User: A tyrosine in a loop is the only aromatic residue at this site on ribosomal-protein-S18p-alanine acetyltransferase from Pseudohaliea. I have the target and an 81-residue minibinder.

Target: MLRPALAEDLPAIVAIDQGNDGVGLLPSLYAELLPCAADGKGGEGGKGLLLVAETDGEHIAGFSACSQVLDEATLLALVVEPTRRGSGLGTALLAASVEALAAAGATRCLLEVRASNAAGLALYAAAGFREDGRRRGYYPGAGTLEREDAVLMSRELERE

Starting binder: DDDDIVFTFEQAAKVIKKLLPDDPHARAKLINYARFLANNGNNVISLDNVVKIWDQMKSINPDFDISIESFIDEFKRIKDR

Modelled complex:
Amino acid sequence: MLRPALAEDLPAIVAIDQGNDGVGLLPSLYAELLPCAADGKGGEGGKGLLLVAETDGEHIAGFSACSQVLDEATLLALVVEPTRRGSGLGTALLAASVEALAAAGATRCLLEVRASNAAGLALYAAAGFREDGRRRGYYPGAGTLEREDAVLMSRELERE
Amino acid sequence: DDDDIVFTFEQAAKVIKKLLPDDPHARAKLINYARFLANNGNNVISLDNVVKIWDQMKSINPDFDISIESFIDEFKRIKDR
């Protein structure tokens, strides 16, 4: 079941993020994305979206975190537990996120992903994201001293 | 005193959008970085944090050629509106 996060979900979200080497999102930022905190003003939290994938009634198996400033949204994180990968949760989280962002007035969603993340690239491409470019040497390389490119992707959003 | 001047996240977002009109990915990255900085500081951005945003702009876009002094002036100008 996909639903907006509650404050009580934050420890599970942080645990999932840390188990997947999350990139730069502080626990306090996740709190800013809760529905009760956001009212669309800058400086006062801005707009945000934090969704969880709940399984078996109470287990949080994944989450997505998005921000929105004006008509542009960013997918900040999309993380699924390793034991639940390949189950369609990532696809479901992404689809729900895009739908909610469009309903909130976003006309474009942006993201960045490691060039080596084949599963993520395939997921985003299947969801209609297109590659806009790359930043060379953006991420530390896995198991080497060579740095890895970031792939920059975006999708136009329209509410049907 | 100018050393105690602070800015809002919205003011930072406006400056970033003004300075990066044609690079939506760099703009989004920097705006989200500014949100992190404001979130750490009771929803305000200090001058020290403005310097951190400037450093991040240079890191993301090596062709970014605005001095730190000009960058700070953009923040001060936005605040005066």

How should I read the comparisons?

Reply: Every structure and binding effect here is computed, so however believable, none is a measurement. Each step makes one or more swaps in the template, the best binder so far, and is compared with it. The starting binder has no reliable placement on the target.

User: What does R35D do in the binder's second helix?

Reply: It ranks worse than the template, so R35 stays. The swap trades a long, positive side chain for a short, negative one. Neither version docks convincingly, so no contact explains the drop.

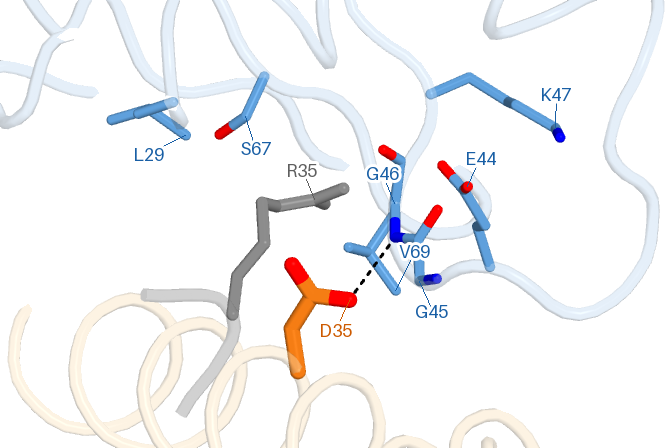
R35D near target residues including G46, K47 and V69, with the old side chain gray, the new one orange and the target's residues blue. The close-ups each come from a single predicted structure, whose polar contacts are dashed; a bond that most other predictions lack is treated as absent in the text.

User: And F7V, in the loop before the first helix?

Reply: Predicted binding is essentially unchanged. A small, branched side chain replaces the aromatic ring, and the binder's placement remains uncertain. The template keeps F7.

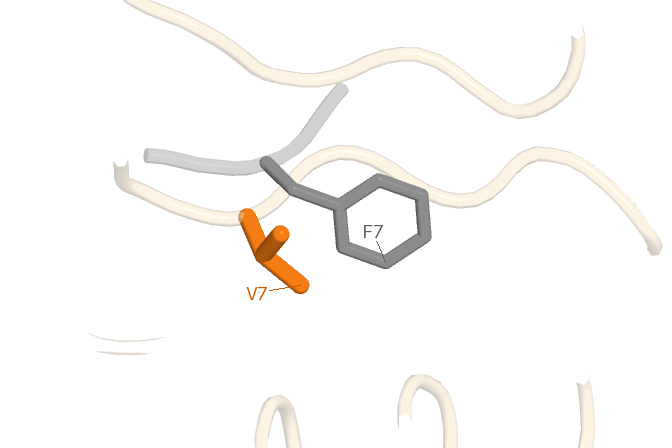
F7V, with no target residue close enough to be drawn.

User: What about E10R in the first helix?

Reply: It ranks about level with the template and is not kept. The charge flips from negative to positive, but no dependable interface appears.

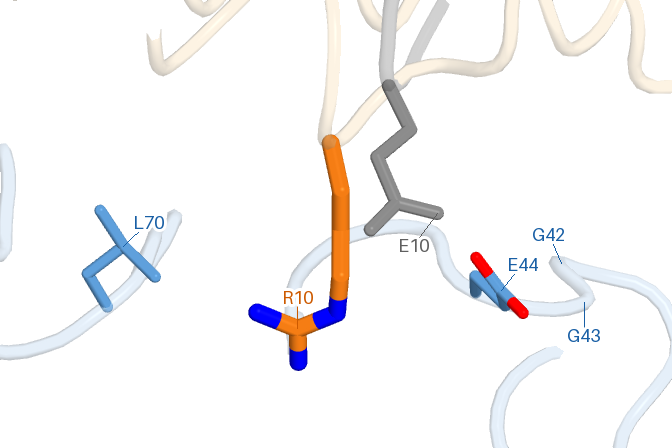
E10R with target G42, G43, E44 and L70.

User: How does K29R fare in the second helix?

Reply: Predicted affinity stays about the same. Arginine keeps the positive charge and spreads it over a broader tip, yet the binding mode is still unresolved. K29 remains.

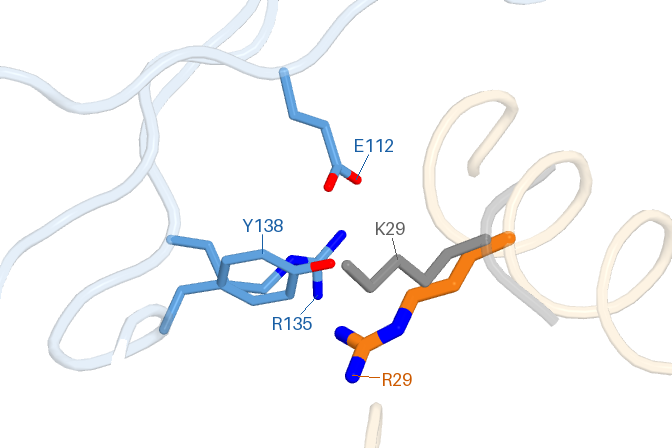
K29R with target E112, R135 and Y138.

User: What happens with H25F, earlier in that helix?

Reply: Predicted binding is weaker, so the template keeps H25. Phenylalanine retains a ring but lacks histidine's hydrogen-bonding nitrogens. That might matter, though with neither version reliably placed, the cause is uncertain.

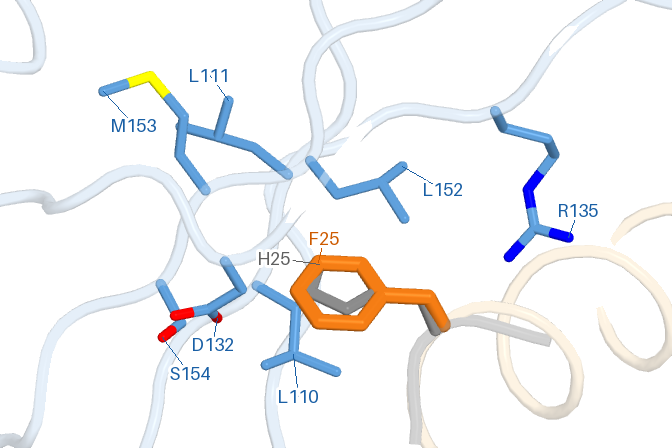
H25F among target residues including L110, D132, L152 and M153.

User: Back in the first helix, what does E10L do?

Reply: It scores about the same as the template, and E10 stays. A hydrophobic side chain does no more than arginine to settle the binder on the target.

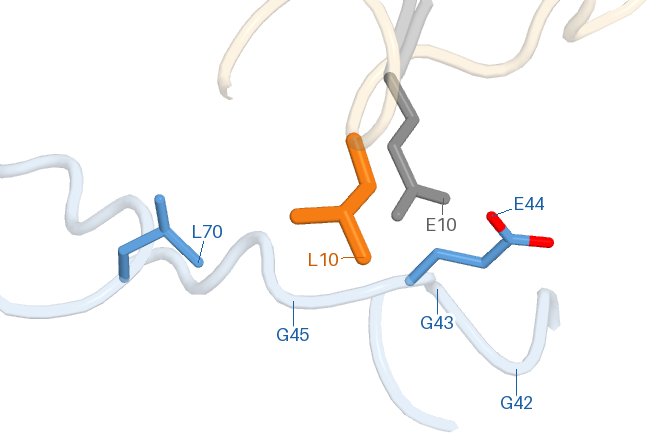
E10L near target residues including E44 and L70.

User: And R35V?

Reply: The ranking hardly moves, so R35 remains. The placement is still unclear, but since valine is tolerated, the earlier drop with aspartate probably reflects more than the loss of arginine.

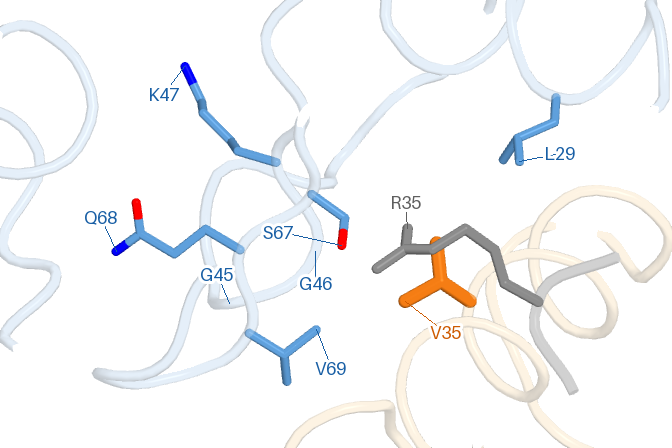
R35V near target residues including G46, K47 and V69.

User: What about K29H?

Reply: There is no real change in predicted affinity, and the swap is dropped. Histidine is shorter and mostly neutral, but without a trustworthy complex, this says little about what the position needs.

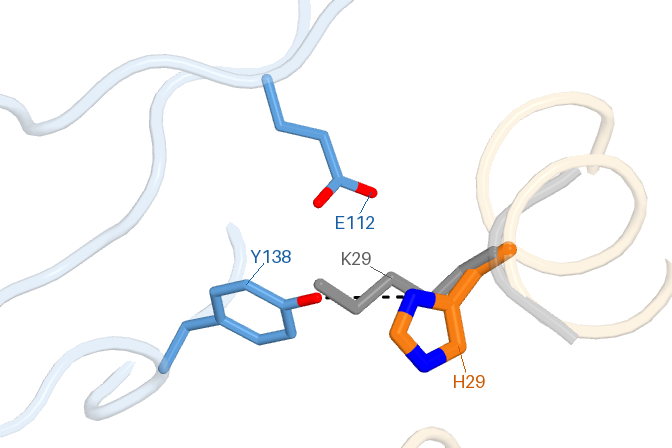
K29H with target E112 and Y138.

User: What do I31A and R35F do together in the second helix?

Reply: The pair ranks better and becomes the template. The binder now has a defined placement, with its A31 against target V69 and its F35 against target G46. Glycine has no side chain, so it can let a flat ring lie close to the backbone, while alanine may fit beside V69 more easily than isoleucine. These are inferences, and neither swap can take the credit alone.

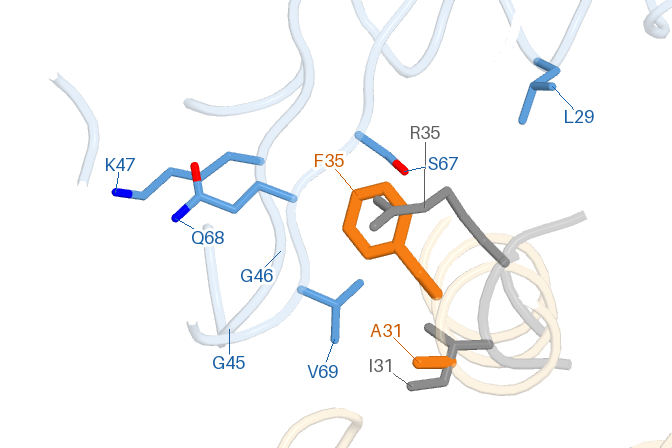
I31A and R35F near target residues including G46, K47 and V69.

User: From there, how do K29F and F35Y fare together?

Reply: Predicted affinity decreases, and the template keeps K29 and F35. In the template, binder K29 forms a salt bridge with target E112 and both hydrogen-bonds to and rests against Y138, the site's tyrosine. Binder F35 lies on target G46. After the swaps, the binder loses its defined placement. Phenylalanine cannot make lysine's polar bonds, and tyrosine's added hydroxyl may fit poorly near G46, but either swap or both could be responsible.

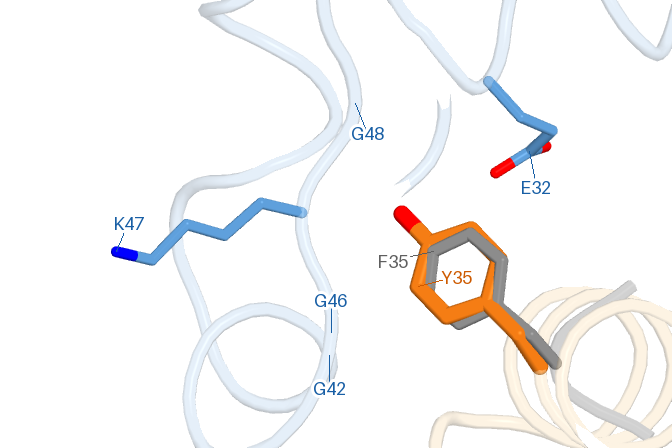
F35Y near target residues including G46, K47 and G48.

User: What does N39Q do, further along the second helix?

Reply: It scores level with the template, so N39 stays. Both asparagine and the longer glutamine rest against target E32, and the extra reach brings no new interaction.

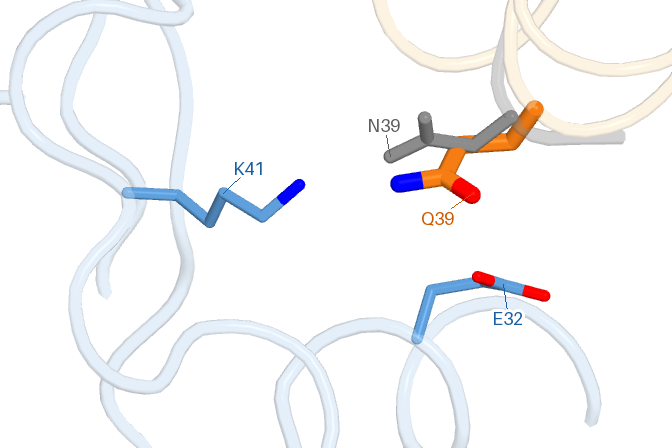
N39Q with target E32 and K41.

User: And N39R?

Reply: Predicted binding is stronger, and R39 joins the template. It still lies against target E32 and now hydrogen-bonds to that residue's backbone. Elsewhere, binder F35 gains contact with target K47, and binder F36 with target E32 and L33. Arginine's long reach and hydrogen-bond donors may seat this end of the helix more closely than either amide does.

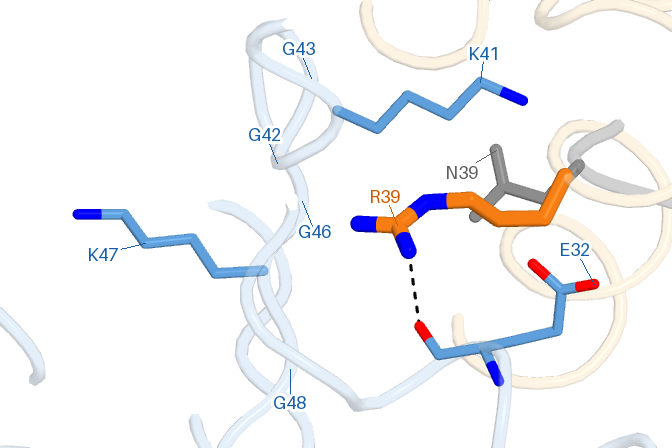
N39R near target residues including E32, K41 and K47.

User: What about K17R in the first helix?

Reply: It scores above the template and is carried forward. The binder's lysine only grazes target D71, whereas arginine lies against target L70 and forms salt bridges with D71 and E72. The charge is unchanged, so the likely advantage is shape, with a broad tip that can engage neighboring acids.

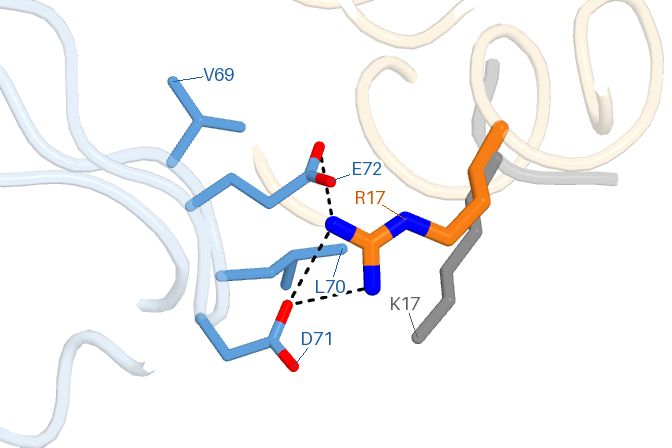
K17R with target V69, L70, D71 and E72.

User: How does A13F fare, one helical turn earlier?

Reply: It ranks far worse, and A13 stays. The binder's alanine sits against target L70. Phenylalanine touches both V69 and L70, but binder R17 loses its contact with L70 and its salt bridges to D71 and E72. The ring probably takes up too much room and keeps the arginine from its partners.

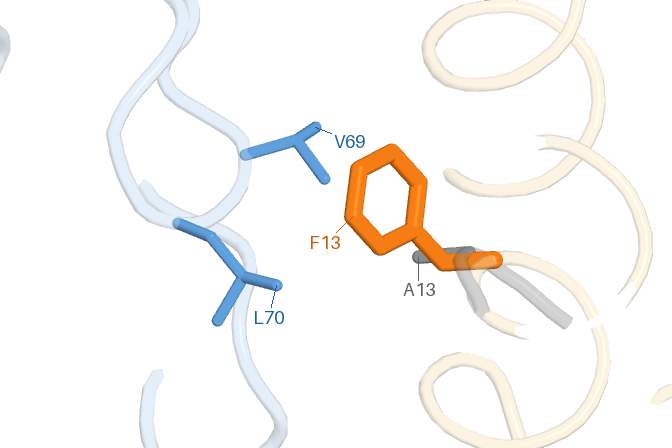
A13F with target V69 and L70.

User: What does N40P do in the loop after the second helix?

Reply: Predicted affinity increases, and P40 enters the template. The asparagine has no consistent contact with the target, while proline rests on target E32. Binder R39 also gains a hydrogen bond to the backbone of target L34 and a salt bridge with target D39. Proline restricts the backbone, which may hold the neighboring arginine in a useful position.

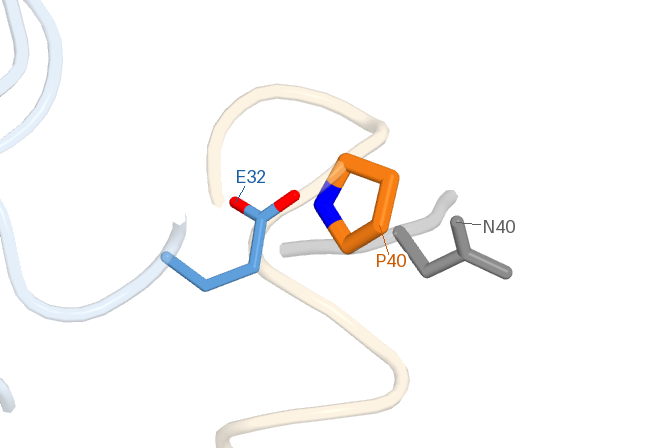
N40P with target E32.

User: Which design is best overall?

Reply: The one carrying K17R, I31A, R35F, N39R and N40P. It ranks far better than the start, and its interface is predicted with confidence.

Final binder: DDDDIVFTFEQAAKVIRKLLPDDPHARAKLANYAFFLARPGNNVISLDNVVKIWDQMKSINPDFDISIESFIDEFKRIKDR

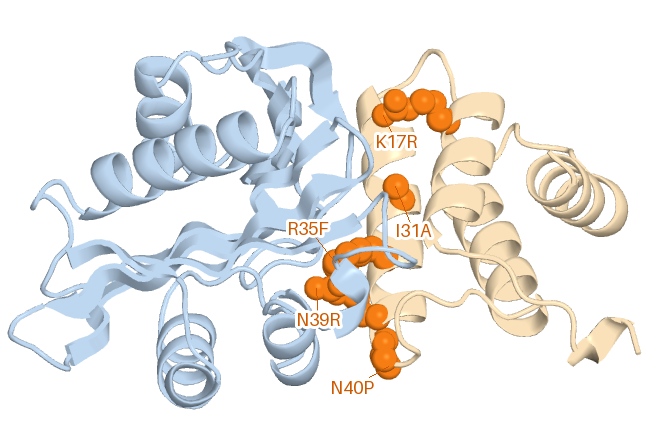
The whole final complex, with the target pale blue, the binder pale orange and the side chains that differ from the start as orange spheres.

User: So what does this target want from a binder?

Reply: The predictions favor a binder whose second helix carries most of the interface, with hydrophobic contacts flanked by positive charges. Small side chains at binder positions 13 and 31 fit against target L70 and V69. Binder F35 lies on target G46 and K47, binder F36 on target L29, E32, L33 and L76, and binder F9 on target G45, G46 and V69. The preferences at 31 and 35 rest on a joint swap, and F9 and F36 are untested.

Around these, the predictions favor arginine at binder 17 for target D71 and E72, and arginine at binder 39, followed by proline, for target D39 and the backbone of E32 and L34. Several original residues add polar bonds: binder K29 with target E112 and Y138, binder R27 with target E72, and binder N32 with target S67 and T74. Binder H25 hydrogen-bonds to target D132 while nestling against L110, L152 and M153, which may explain why phenylalanine suits that position less well.

Above all, the predictions argue against a bulky ring at binder 13. They also disfavor K29F combined with F35Y and, on evidence from binders with no reliable placement, aspartate at 35 and phenylalanine at 25. Binder E10 remains close to the like-charged target E44, but its swaps all precede a defined interface, so the best side chain there is unresolved.